Side-chain changes in a minibinder against a RimJ/RimL family N-acetyltransferase

The starting design is a 78-residue minibinder that lays its first and third helices against a RimJ/RimL family protein N-acetyltransferase from Bacteroidota. Nothing here is measured in a lab: every structure is predicted, and every effect is called from a computed assessment of the interface.

Target sequence: MKSDNKLIQLRPLKHSDRTQLAKLANNKNIWDNLRDYIPYPYDENDADYFINLTLQEEPKQNFGITYNNELCGVIGVILQKDVYRKSGEIGYWIGEPYWGKGIATKAIELITTYGFNKLQLHRIYAGVFDYNTASIKVLEKNGFQPEGIFKNAIFKNEKLYDEHRFYKLNNQ

Starting binder sequence: GFLSGEMTKEEREQLESAALSVIVYFIRAYNLDPPPISEEKLRGLVEEAYENASSMQEAKRIIRALIEAWIREYFGIQ

Binder helix 1 runs along a target loop that includes Y37, P39 and P41, and reaches a target helix bearing Y49, F50 and L53. Binder helix 3 faces the target's D43, N45, D46 and Y49. Each trial makes one change to the baseline, meaning the best design so far, and is judged against it.

Trial 1. R64->Y replaces a helix 3 arginine that forms a salt bridge with target D46, hydrogen bonds to N45 and rests against Y49. Carrying this change, the modelled complex appears less stable than the baseline. The variant cannot be placed reliably on the target, so its contacts are unknown. Losing the charge beside D46 is a likely cause.

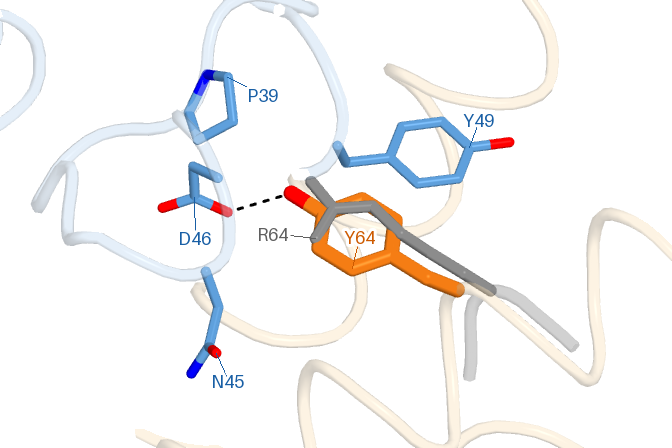
R64->Y beside target P39, N45, D46 and Y49, with the old side chain gray, the new one orange and target residues blue. Dashes in these pictures mark polar contacts in a single prediction; a bond that most other predictions lack is treated as absent in the text.

Trial 2. R64->Q puts a neutral amide in place of the same arginine, the partner of target N45, D46 and Y49. The verdict is greatly reduced predicted binding. Again no dependable pose emerges. Since neither a ring nor an amide stands in for arginine, the site probably needs its charge and reach.

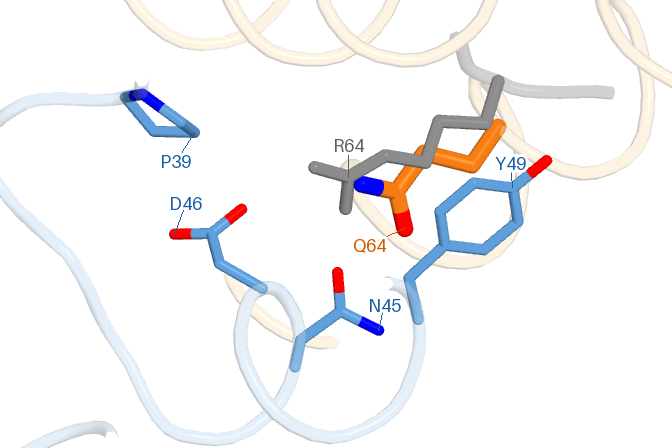
R64->Q with target P39, N45, D46 and Y49.

Trial 3. Y25->I changes a helix 1 tyrosine nestled among target Y37, Y49, F50 and L53. With it applied, binding is predicted to be reduced. The variant's placement is uncertain, but a shorter, branched side chain plausibly cannot span this patch as the ring does.

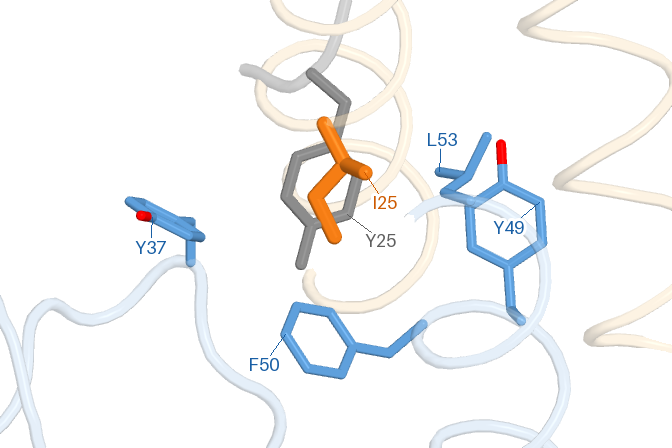
Y25->I with target Y37, Y49, F50 and L53.

Trial 4. R61->K alters a helix 3 arginine that only grazes target N45. Relative to the baseline, computed binding persists essentially unchanged, and the change is not kept. Lysine grazes N45 too, which suggests that a like-for-like swap matters little at this peripheral position.

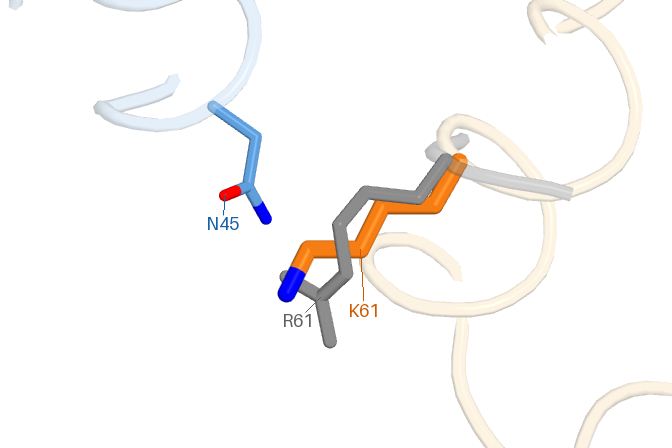
R61->K with target N45.

Trial 5. S17->R replaces a helix 1 serine that hydrogen bonds to the backbone of target D36 and touches P39. The call is that predicted binding is up, and R17 joins the baseline. Arginine keeps the P39 contact, adds target W31 and hydrogen bonds to the backbone of Y40 instead of D36. Its length probably lets it cover more of the surface while still satisfying a backbone group.

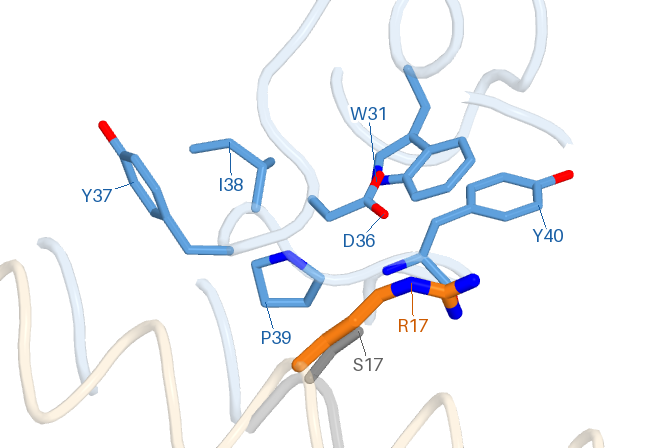
S17->R with target W31, D36, Y37, I38, P39 and Y40.

Trial 6. K60->H changes a helix 3 lysine that forms salt bridges with target D43 and D46 and hydrogen bonds to the backbone of P41. This is expected to weaken the complex severely. No trustworthy pose results. Histidine is shorter and mostly neutral, so it is unlikely to pair as well with the aspartates.

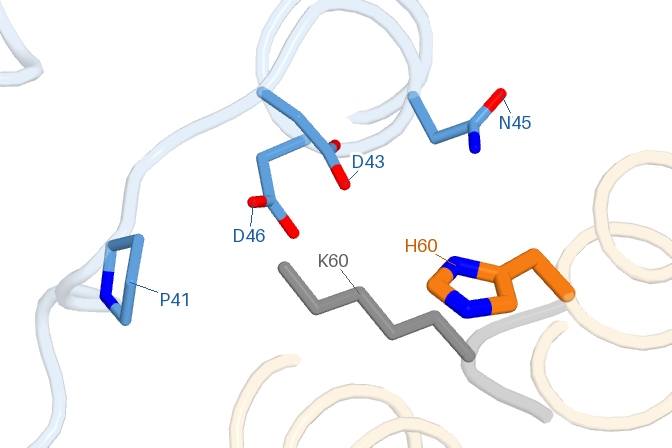
K60->H with target P41, D43, N45 and D46.

Trial 7. R17->P replaces the helix 1 arginine that meets target W31, P39 and the Y40 backbone. Carrying proline, the modelled complex appears far less stable than the baseline. Its arrangement is unresolved. Proline lacks the hydrogen bond donor that both serine and arginine offer, and it may also distort the helix.

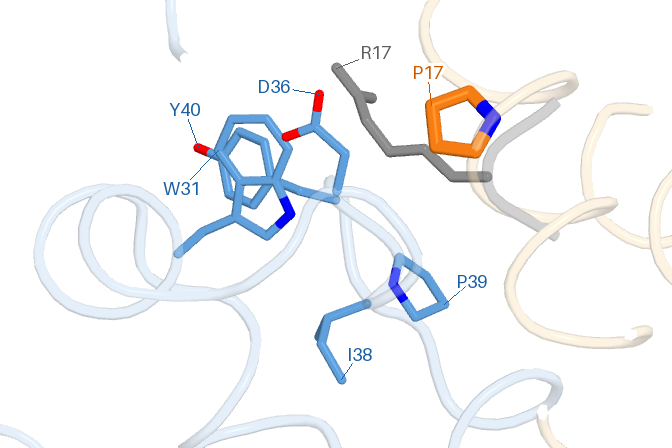
R17->P, laid onto the earlier design's pose, with target W31, D36, I38, P39 and Y40.

Trial 8. V22->A trims a helix 1 valine that lies against target Y49. The verdict is improved predicted binding, and A22 is carried forward. Alanine still touches Y49. Elsewhere binder A29 meets target L53 and binder N31 hydrogen bonds to target K81, while binder K60 loses its bond to the target P41 backbone. The smaller, helix-favoring residue may let helix 1 settle more snugly.

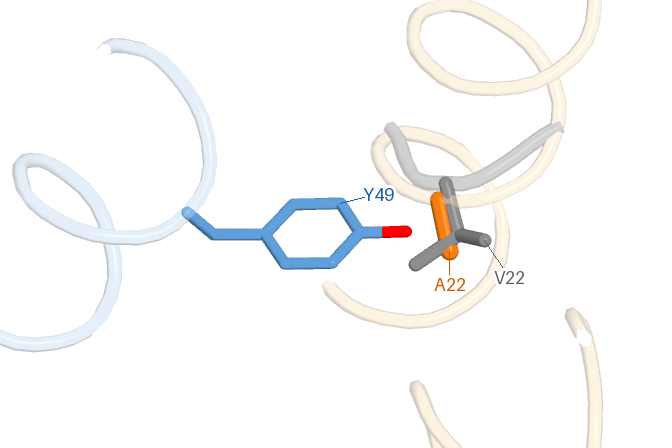
V22->A with target Y49.

Trial 9. K60->H is tried on the baseline that now carries A22, where the lysine pairs with target D43 and D46 but has no hydrogen bond to P41. With histidine in place, binding is predicted to be sharply reduced. Once more there is no reliable pose. The repeat points to the salt bridges as the lysine's probable main contribution.

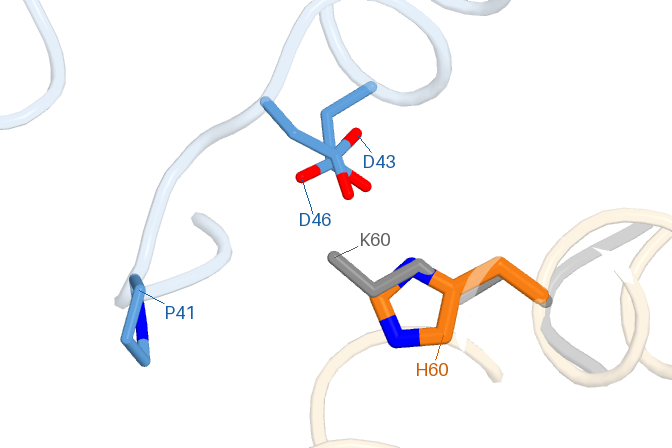
K60->H, laid onto the earlier design's pose, with target P41, D43 and D46.

Trial 10. E68->N changes a helix 3 glutamate that leans on target Y49 and hydrogen bonds to it. Relative to the baseline, computed binding deteriorates greatly. Asparagine makes no consistent contact with the target, and binder S21, A22 and A29 lose touch with target P39, Y49 and L53, respectively. It seems too short to hold Y49, and the seating of helix 1 may depend on that hold.

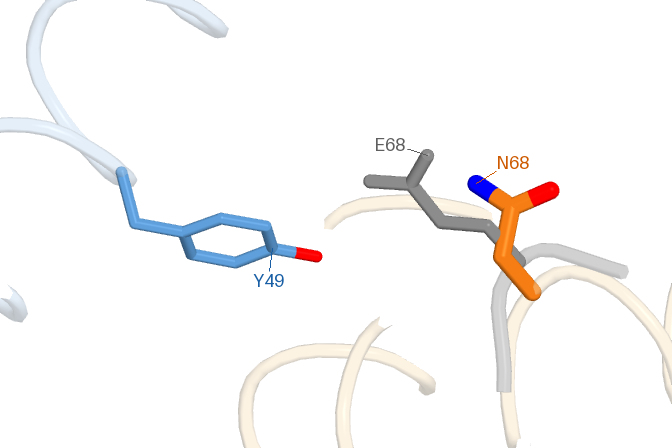
E68->N with target Y49.

Trial 11. Y30->K replaces a tyrosine at the end of helix 1 that hydrogen bonds to target Q56. Here the call is that predicted binding is up, and K30 enters the baseline. Lysine only brushes Q56. Binder S21 gains contact with target Y37 as binder Y25 loses it, and binder N31 and L32 lose backbone hydrogen bonds to target K81. These contacts do not explain the gain.

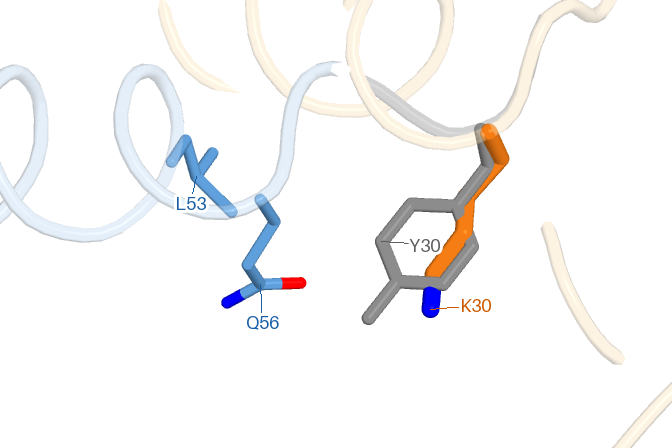
Y30->K with target L53 and Q56.

Trial 12. Q57->E puts a negative charge on a helix 3 residue that rests against target N45. This is expected to leave the complex about as stable as before, so Q57 stays. The glutamate makes a backbone hydrogen bond with N45, while binder K60 loses its packing against target D46 but keeps the salt bridge. These small shifts may offset each other.

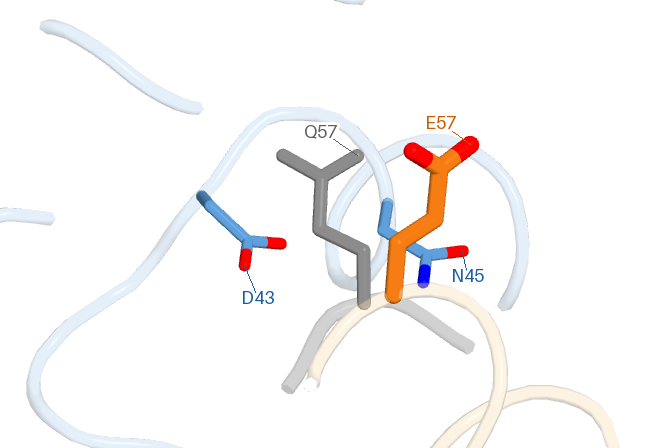
Q57->E with target D43 and N45.

Trial 13. F26->L changes a helix 1 phenylalanine in contact with target L53. Carrying leucine, the modelled complex appears about as stable as the baseline, which retains F26. Leucine makes the same contact, so a nonpolar side chain without a ring seems sufficient.

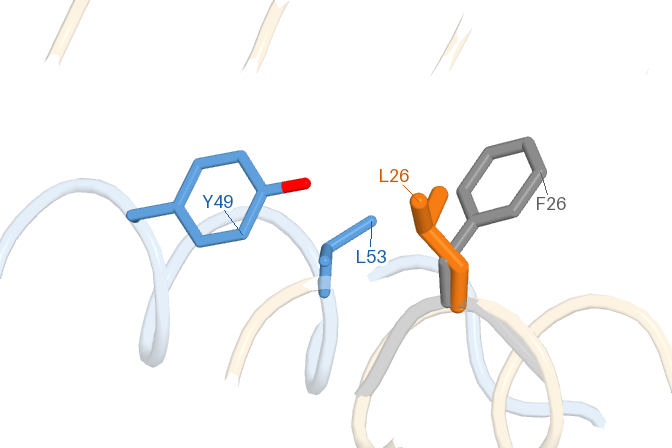
F26->L with target Y49 and L53.

Trial 14. A29->G removes a helix 1 methyl group that sits against target L53. The verdict is much reduced predicted binding. Glycine has no lasting contact with the target, and binder F26 also leaves L53, although binder L32 and D33 gain polar contacts with target K81. Lost packing and a more flexible helix are both plausible causes.

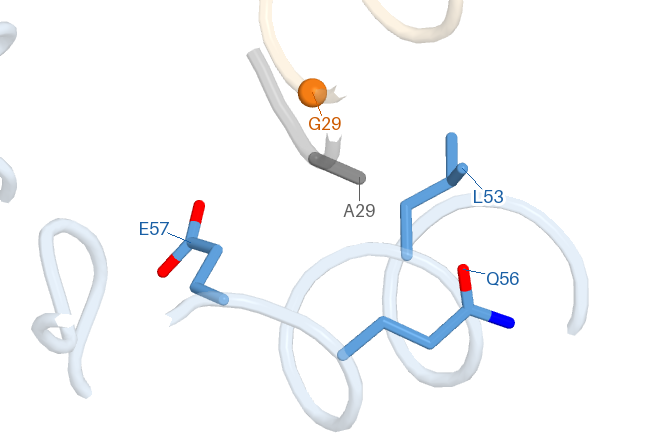
A29->G with target L53, Q56 and E57.

Trial 15. A29->R swaps the same alanine, beside target L53, for a long, charged residue. With it applied, binding is predicted to fall steeply. Arginine touches L53 and hydrogen bonds to target Q56, but binder F26 loses L53 and binder S21 loses target Y37 and P39. Its bulk probably displaces helix 1. Taken with glycine, this suggests that alanine is close to the size this spot accepts.

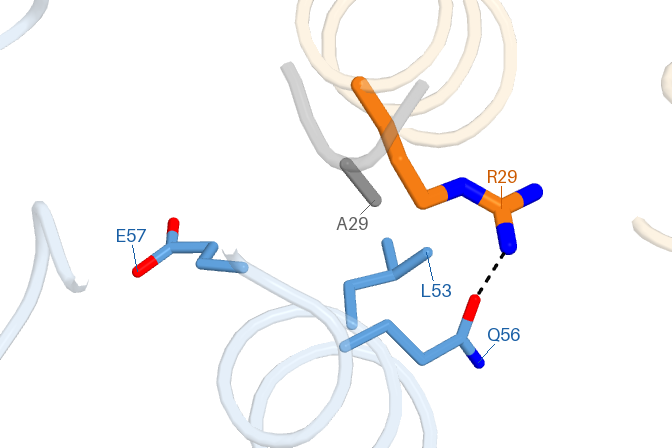
A29->R with target L53, Q56 and E57.

Trial 16. R61->T shortens and neutralizes the helix 3 residue that skims target N45. Relative to the baseline, computed binding holds about level, and R61 stays. Threonine and binder R64 both gain hydrogen bonds to N45, which apparently add little on balance. As with lysine, the position looks tolerant.

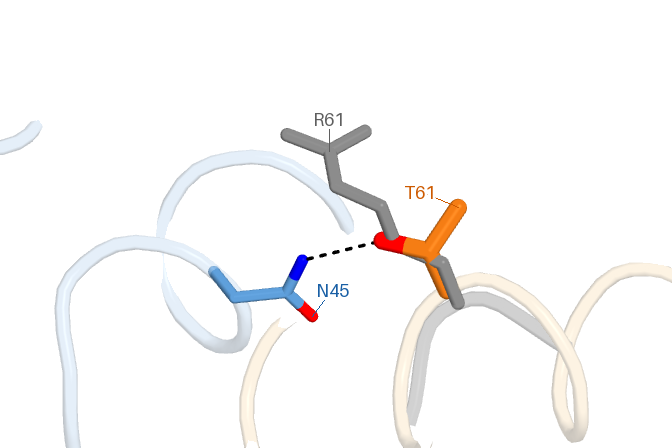
R61->T with target N45.

The best design overall carries S17->R, V22->A and Y30->K. It is predicted to bind far better than the starting design, and its interface is modelled with confidence.

Final binder sequence: GFLSGEMTKEEREQLERAALSAIVYFIRAKNLDPPPISEEKLRGLVEEAYENASSMQEAKRIIRALIEAWIREYFGIQ

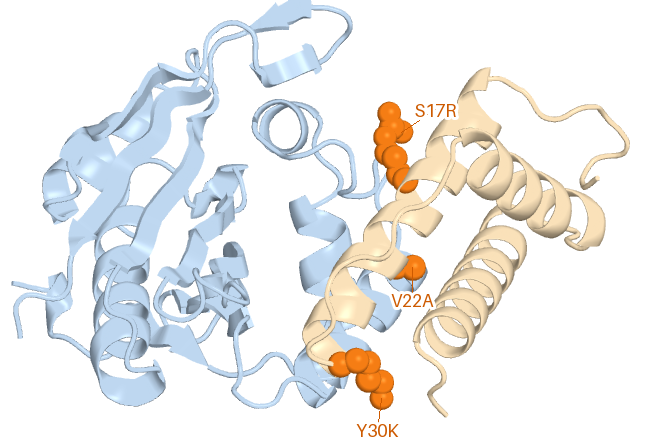
The whole final complex, with the target pale blue, the binder pale orange and the side chains that differ from the start as orange spheres.

On binder helix 3, the predictions favor long, positively charged side chains facing the target's aspartates: K60 against D43 and D46, and R64 against D46. They also favor E68, long enough to hydrogen bond to target Y49. On helix 1 they favor R17 reaching target W31, P39 and the Y40 backbone, an aromatic Y25 across target Y49, F50 and L53, and alanines at 22 and 29 against target Y49 and L53. Lysine is preferred to tyrosine at binder position 30, for no clear reason. There is room for leucine at 26, glutamate at 57, and lysine or threonine at 61.

The predictions argue against removing the charge at binder position 60 or 64, shortening 25 or 68, placing proline at 17, and using either glycine or a residue as bulky as arginine at 29.